Q: The target is the UPF0102 protein Amet_2739, from Eubacteriales: MSKSLGELGERIIGQYLEKKGYRLIETNYRTKLGEIDIIAYKGTIIAFVEVKTRRSQSYGMPCEAVNWQKQQRLHRVASHYIARKGLINYDFRFDVAEVIIGKEKKIHYINNAF

The starting antibody Fv, with heavy (HC) and light (LC) chains each numbered sequentially, is: VH: QVQLQQSDAELVKPGASVKISCKASGYTFTSRIMHWAKQKPEQGLEWIGYILPFNGVTKYNEKFKGKATLTADKSSSTAYMQLNSLTSEDSAVYFCKRAPPGHWGQGTTLTVSS VL: DIQMTQSPASLSVSVGETVTITCRASENIYKELAWYQQKQGKSPQLLVYAASNLLDGVPSRFSGSGSGTQYSLKINSLQSEDFGSYYCQHSYGNSLTFGGGTRLEIK

Co-folded model of the target and the binder:
Amino acid sequence: MSKSLGELGERIIGQYLEKKGYRLIETNYRTKLGEIDIIAYKGTIIAFVEVKTRRSQSYGMPCEAVNWQKQQRLHRVASHYIARKGLINYDFRFDVAEVIIGKEKKIHYINNAF
Amino acid sequence: QVQLQQSDAELVKPGASVKISCKASGYTFTSRIMHWAKQKPEQGLEWIGYILPFNGVTKYNEKFKGKATLTADKSSSTAYMQLNSLTSEDSAVYFCKRAPPGHWGQGTTLTVSS
Amino acid sequence: DIQMTQSPASLSVSVGETVTITCRASENIYKELAWYQQKQGKSPQLLVYAASNLLDGVPSRFSGSGSGTQYSLKINSLQSEDFGSYYCQHSYGNSLTFGGGTRLEIK
Repeated sequence: MSKSLGELGERIIGQYLEKKGYRLIETNYRTKLGEIDIIAYKGTIIAFVEVKTRRSQSYGMPCEAVNWQKQQRLHRVASHYIARKGLINYDFRFDVAEVIIGKEKKIHYINNAF
Repeated sequence: QVQLQQSDAELVKPGASVKISCKASGYTFTSRIMHWAKQKPEQGLEWIGYILPFNGVTKYNEKFKGKATLTADKSSSTAYMQLNSLTSEDSAVYFCKRAPPGHWGQGTTLTVSS
Repeated sequence: DIQMTQSPASLSVSVGETVTITCRASENIYKELAWYQQKQGKSPQLLVYAASNLLDGVPSRFSGSGSGTQYSLKINSLQSEDFGSYYCQHSYGNSLTFGGGTRLEIK
């Protein structure tokens, strides 16, 4: 049973990434510094993914960018993860995925969003 | 194509400081760790440390703590290494190195002489 | 810190011979090992990553193998352009260490 819209969106993006050839390393990675929704890898790429989920667009506005404070928090959590896991030979990417859930689901995935 | 262009050779007196630059091109500077290494003539390679360009977090080989300071400038895609309190033991070729794959700068020769 | 012991330190061989260079880590590095070649006066160049993956464009006479604490670089049918120095490098555990190097010289 899904517990929230956000959890559904994260599952949708997880499946999307797997179809693109990524392997999911972490979901809902939490630390005292903050959290990262998805950490995935493909080859030498480690993607740190922020997932934004909402229901059908009510007025067509695009998804908001990740603000500067959130970007800094994500960078901090990612650098902690890199050091803890010894991931010093990887290509790091900070991605944003928007999921709009309605009669059909729509995915906007942005590589290197910040 | 990936290129790491290091600053020119330096001739300095003992006790001085020097700042070596490594300008990156051909890839997203913030997506990869930048490592630094030292090589004395007829000797092997020594790892100095790394920097995560996306937020400036560093890790140093204990041998080089206090000797080397690593910084990065995202706007110019340039990594820097400052070496302090120079002695003849610091005379070497210094390399920046991106990971992965193992792209290296051309090296910067530092000569410390009285 | 993880110690890397590379052997031999130097080797004199002829063109056409087969060479094996070894690296031993003081603990398991889980195949987080690279091999580099360095020509005199040049920067190192990557040959092998993740213990056994040959970089595109590197001749197939080079091969890497190993796991755990024991790793090898093999050069079959050595060519004149293969002379120089070779280094292993681990990147496990948020640190990076080079082996002591192997100078490969023409006999």

A: All structures and outcomes here come from computational prediction, and none from measurement.

Q: Is the HC H35L/LC G93S/LC S95Y mutant worth synthesizing if my goal is tighter binding?

A: No, it is predicted to bind worse, so the starting design remains the template. HC H35 rests against target I88, a contact that leucine loses. LC S93 and LC Y95 only graze the target, like the residues they replace. New contacts elsewhere, including a hydrogen bond from LC E32 to target N89, apparently fail to compensate, though no single edit can be blamed.

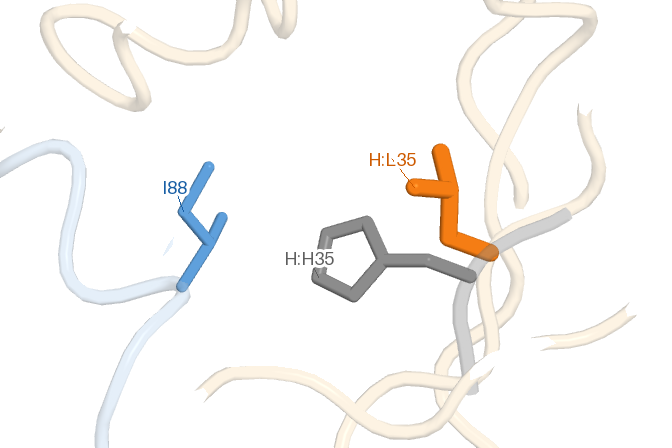
HC H35L beside target I88, with the old side chain in gray, the new one in orange and the target in blue. These views use one predicted model apiece and draw its polar contacts as dashes; the text follows the consensus of the predictions, so the two can differ.

Q: Does LC E32Y make this binder stickier to the target?

A: No, it is predicted to be much less sticky, and the template stays. The glutamate brushes target Y90, and the tyrosine brushes target N89 and Y90. Such faint contacts don't explain so large a drop.

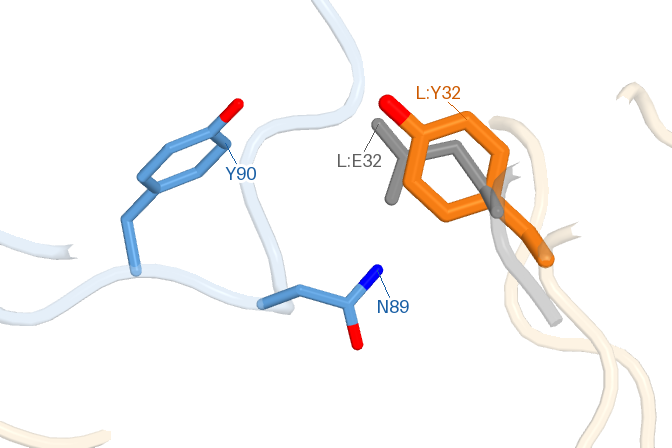
LC E32Y with target N89 and Y90.

Q: Will the target be bound less tightly after HC S31V/LC S91M?

A: Yes, far less tightly in the prediction, so neither edit is kept. HC S31 hydrogen-bonds to target D91 and pairs backbones with target F92, while LC S91 lies against target I88 and hydrogen-bonds to target N89. Replacing both hydroxyls with nonpolar groups may be the problem, but the mutant cannot be placed reliably enough to tell.

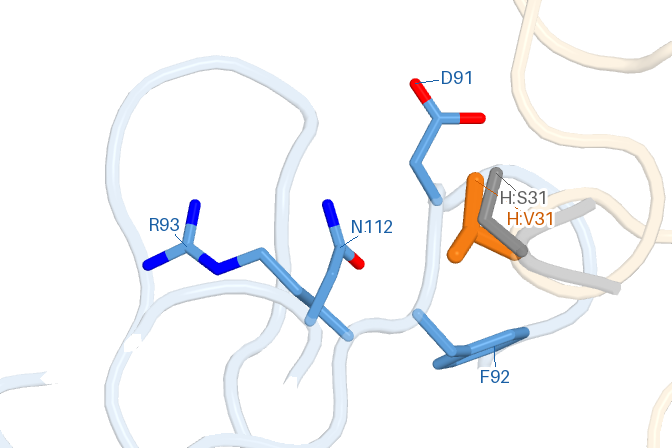
HC S31V with target D91, F92, R93 and N112.

Q: Can I order HC R32S without worrying about losing binding?

A: Yes, binding is expected to improve, and this mutant becomes the template. In CDR-H1, the arginine's salt bridge to target D91 gives way to a hydrogen bond from serine. HC R98 takes over the salt bridge, and HC S31 gains a hydrogen bond to the backbone of target F92. The smaller residue may give HC R98 room to reach the negative charge.

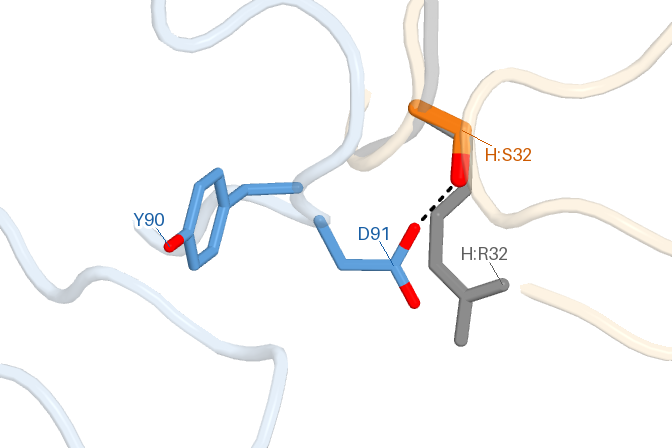
HC R32S with target Y90 and D91.

Q: For tighter binding, is HC L52V/P101V worth making?

A: No, its computed binding is worse, and the template is unchanged. HC L52 leans on S79 in the target helix, which the shorter valine seems unable to reach. HC P101 only skims target N89, and valine there makes no lasting contact. HC S31 also loses its newly gained hydrogen bond. Either edit could be responsible.

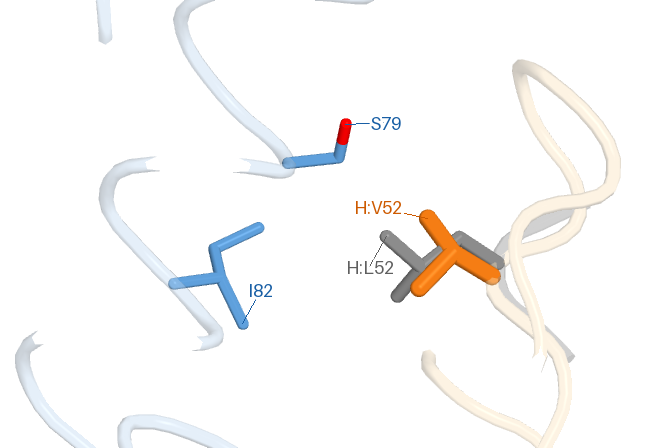
HC L52V with target S79 and I82.

Q: Does HC P53L/P100V make the binder stickier?

A: Yes, it is modelled as stickier, and both edits join the template. In CDR-H3, HC P100 sits against target D91, whereas valine reaches the target loop residues T44, N89 and Y90. HC position 53 has no stable contact before or after, but its neighbors gain some: HC L52 with target I82, and HC F54 with target F92. The added packing may outweigh the hydrogen bonds lost from the HC S31 and S32 side chains, though the credit can't be divided between the edits.

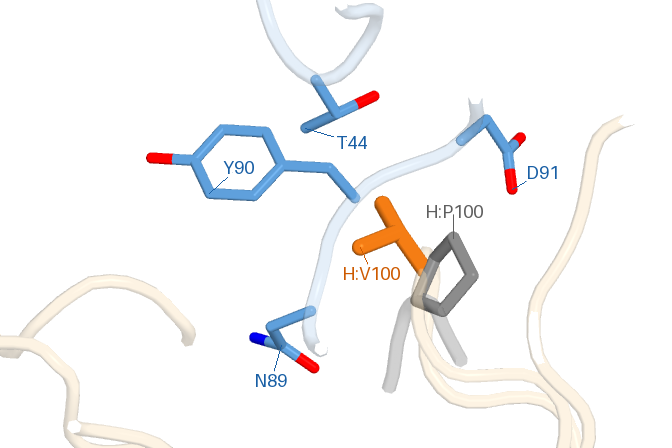
HC P100V with target T44, N89, Y90 and D91.

Q: Will the target be held less tightly after HC F54L?

A: Yes, the predicted hold is weaker, so phenylalanine stays. Its ring, in CDR-H2, lies against H75, S79 and I82 of the target helix and F92 and F94 of the target strand. Leucine keeps only target H75 and F94, and HC V57 loses target S79. A broad, flat ring probably spans this patch better.

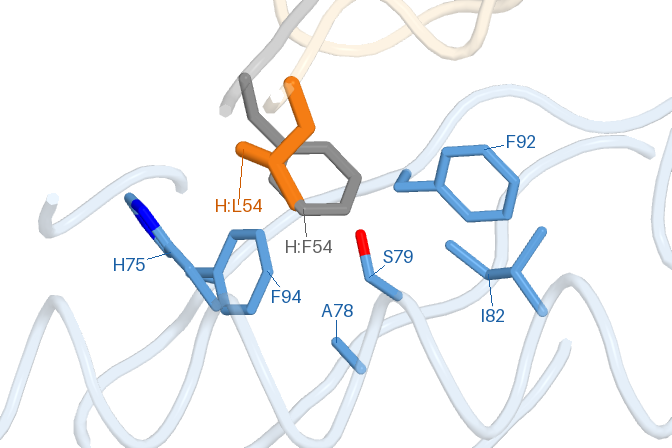
HC F54L with target H75, A78, S79, I82, F92 and F94.

Q: Can I order HC V100P/LC S91D/LC N94D without risking binding?

A: No, binding is predicted to drop sharply, and the template stands. The antibody docks differently. Proline at HC 100 gives up target T44, N89 and Y90 and merely skirts the helix, while LC 91 moves its faint contacts from the target loop to target H80 and A83. LC 94 trades target A83 for a salt bridge with target R76, showing that a new salt bridge need not mean a better design.

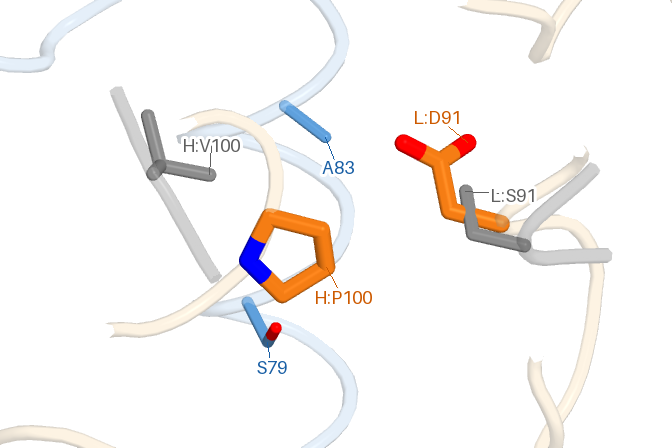
HC V100P/LC S91D with target S79 and A83, the old binder overlaid on the new pose.

Q: Is HC I33V worth synthesizing for tighter binding?

A: Probably not; predicted binding looks unchanged, and the template keeps isoleucine. Both side chains nestle against target I88 and F92, so the extra methyl group appears dispensable.

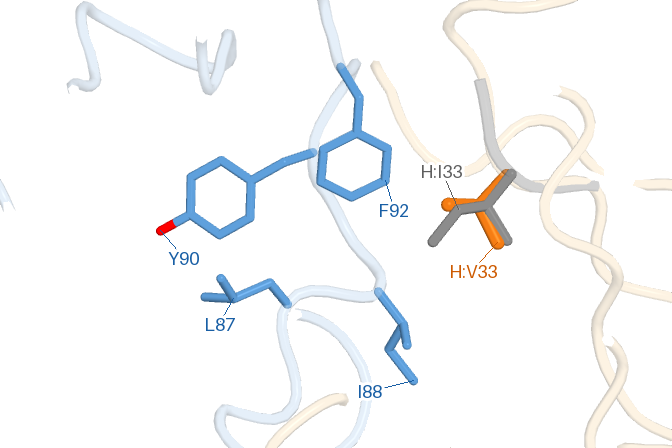
HC I33V with target L87, I88, Y90 and F92.

Q: Does HC N55F make the antibody stickier?

A: No, it is computed to be far less sticky and is set aside. HC N55 sits against target H75 and hydrogen-bonds to its backbone and to target S79. Phenylalanine touches target H75, R76 and S79 but cannot form those bonds. Nearby, HC F54 loses target S79 and I82, and HC V57 loses target S79. The small amide probably helps seat CDR-H2 on the helix.

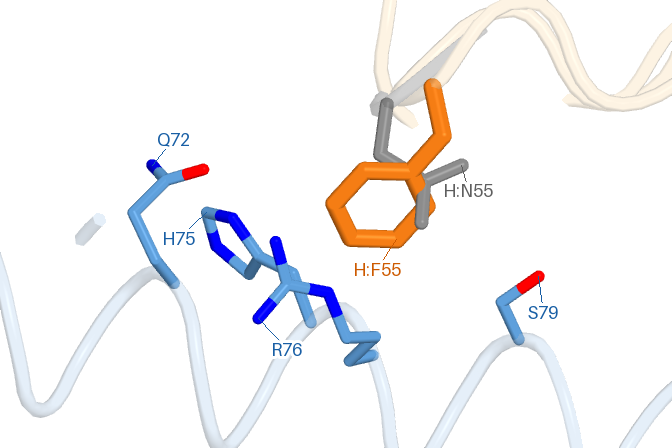
HC N55F with target Q72, H75, R76 and S79.

Q: Will HC Y50Q/HC V57T/LC L96F loosen the grip on the target?

A: Yes, the modelled grip is much looser, so none of these is carried forward. The HC edits remove the contacts of Y50 with target I88 and of V57 with target S79. LC F96 presses on target G86 and I88, where leucine only grazes I88, but the binder shifts and HC I33 loses that residue too. The hydrophobic cluster around target I88 seems disturbed, though the edits' effects can't be separated.

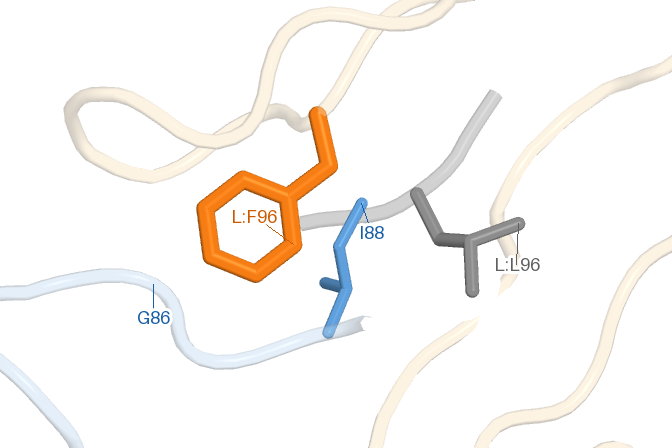
LC L96F with target G86 and I88.

Q: Can I order HC V100I without fear of losing binding?

A: Yes, binding is expected to hold steady, although the template keeps valine. Isoleucine retains target T44 and N89 and adds a backbone hydrogen bond to the latter, while the contact with target Y90 passes to HC A99. It looks like an even trade.

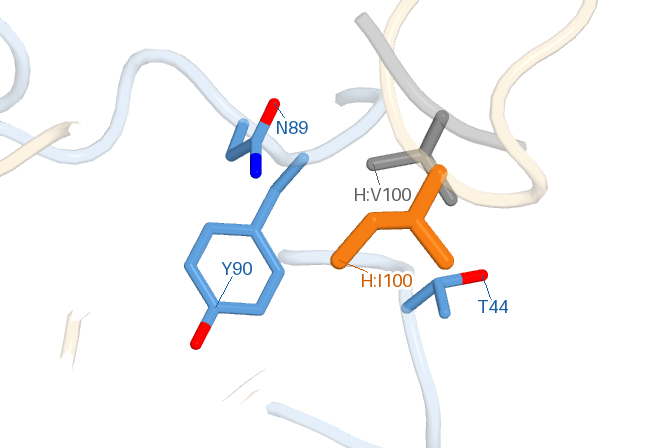
HC V100I with target T44, N89 and Y90.

Q: Is HC I33M worth making if I want tighter binding?

A: Probably not; computed binding is about the same, and the template stays. Methionine covers target I88 and F92 as isoleucine does. Elsewhere, LC S91 settles against target I88 and HC V100 loses target N89. HC position 33 seems to accept hydrophobic side chains of varied shape.

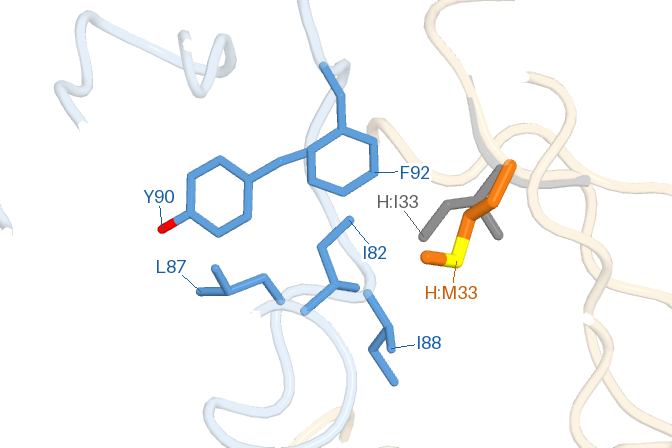
HC I33M with target I82, L87, I88, Y90 and F92.

Q: Does HC S31Q/HC F54I/LC S91R make it stickier?

A: No, it is predicted to be less sticky and is not adopted. HC Q31 keeps the backbone pairing with target F92 and adds hydrogen bonds to target N112 and the backbone of target F114. LC R91 rests on target N89, which serine only brushes. However, HC I54 retains just target H75 and F94 from the ring's patch. The resemblance to HC F54L suggests that losing the ring outweighs the gains.

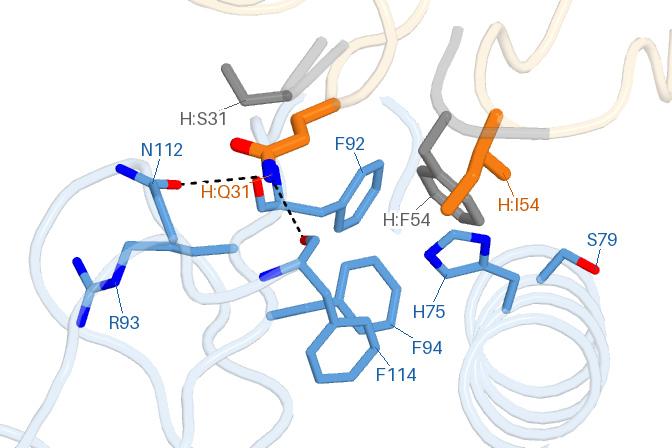
HC S31Q/F54I with target H75, S79, F92, R93, F94, N112 and F114.

Q: Will the target be bound less tightly after HC L52I/LC E32Y/LC S91D?

A: No, more tightly according to the prediction, and this mutant becomes the template. HC I52 keeps leucine's contacts with target S79 and I82. LC Y32 hydrogen-bonds to target Y90, where glutamate has no lasting contact, and LC D91 lies more firmly than serine against target I88 and N89. Meanwhile, HC H35 loses a hydrogen bond to the backbone of target I88, and HC A99 loses target N89. Both LC edits appear in earlier mutants that fare much worse, so their value probably depends on the surrounding residues, and no edit earns the credit alone.

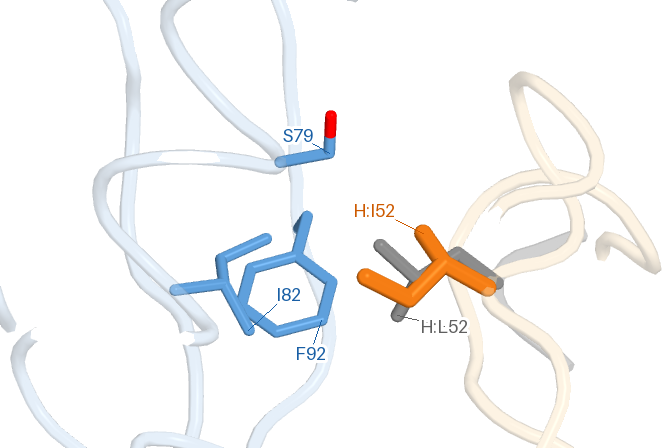
HC L52I with target S79, I82 and F92.

Q: Can I order HC F54G without worrying about binding?

A: No, binding is expected to fall steeply, and the template is retained. The ring contacts target H75, A78, S79, I82, F92 and F94. Glycine, having no side chain, holds none of them, and the antibody adopts a different pose. This suggests that the ring anchors the interface.

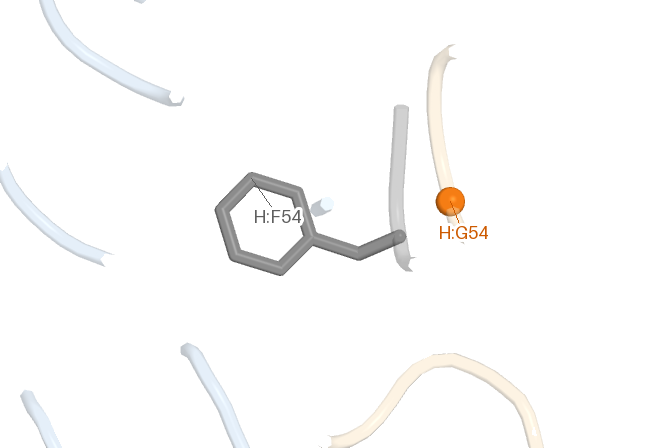
HC F54G, with the old binder overlaid on the new pose and no target residue near enough to draw.

Q: Which design comes out best overall?

A: The one carrying HC R32S/L52I/P53L/P100V and LC E32Y/S91D. It is predicted to bind far better than the starting design, with a confidently modelled interface.

Its sequence is: VH: QVQLQQSDAELVKPGASVKISCKASGYTFTSSIMHWAKQKPEQGLEWIGYIILFNGVTKYNEKFKGKATLTADKSSSTAYMQLNSLTSEDSAVYFCKRAVPGHWGQGTTLTVSS VL: DIQMTQSPASLSVSVGETVTITCRASENIYKYLAWYQQKQGKSPQLLVYAASNLLDGVPSRFSGSGSGTQYSLKINSLQSEDFGSYYCQHDYGNSLTFGGGTRLEIK

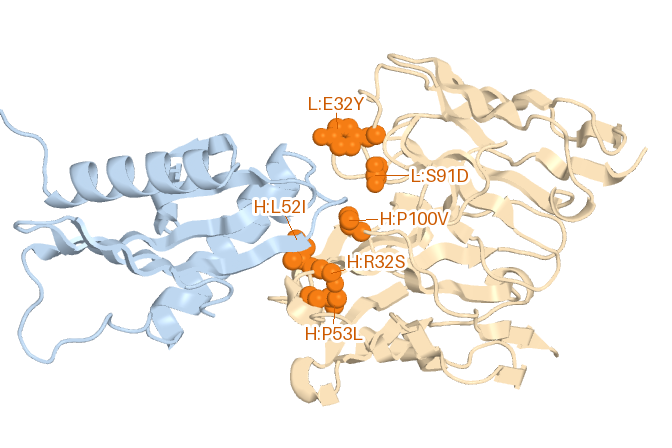
The whole final complex, with the target in pale blue, the binder in pale orange and the side chains that differ from the start as orange spheres.

Q: What does this target want from a binder?

A: The predictions favor phenylalanine at HC 54, bridging the target's helix and strand, beside an asparagine at HC 55 that hydrogen-bonds to target H75 and S79. Leucine or isoleucine at HC 52 and valine at HC 57 complete the packing on the helix.

Around target I88, they favor keeping HC Y50 and a hydrophobic residue at HC 33, where isoleucine, valine and methionine do about equally well. Valine or isoleucine at HC 100 suits target T44 and N89. The favored polar arrangement has serine at HC 32, HC R98 paired with target D91, and the HC S31 backbone bonded to target F92. LC Y32 and LC D91 suit the target loop from I88 to Y90, but are supported only together and alongside HC I52.

The predictions argue against shrinking HC F54, putting a bulky ring at HC 55, or accepting new contacts at the cost of the packing on the target's helix and around its I88.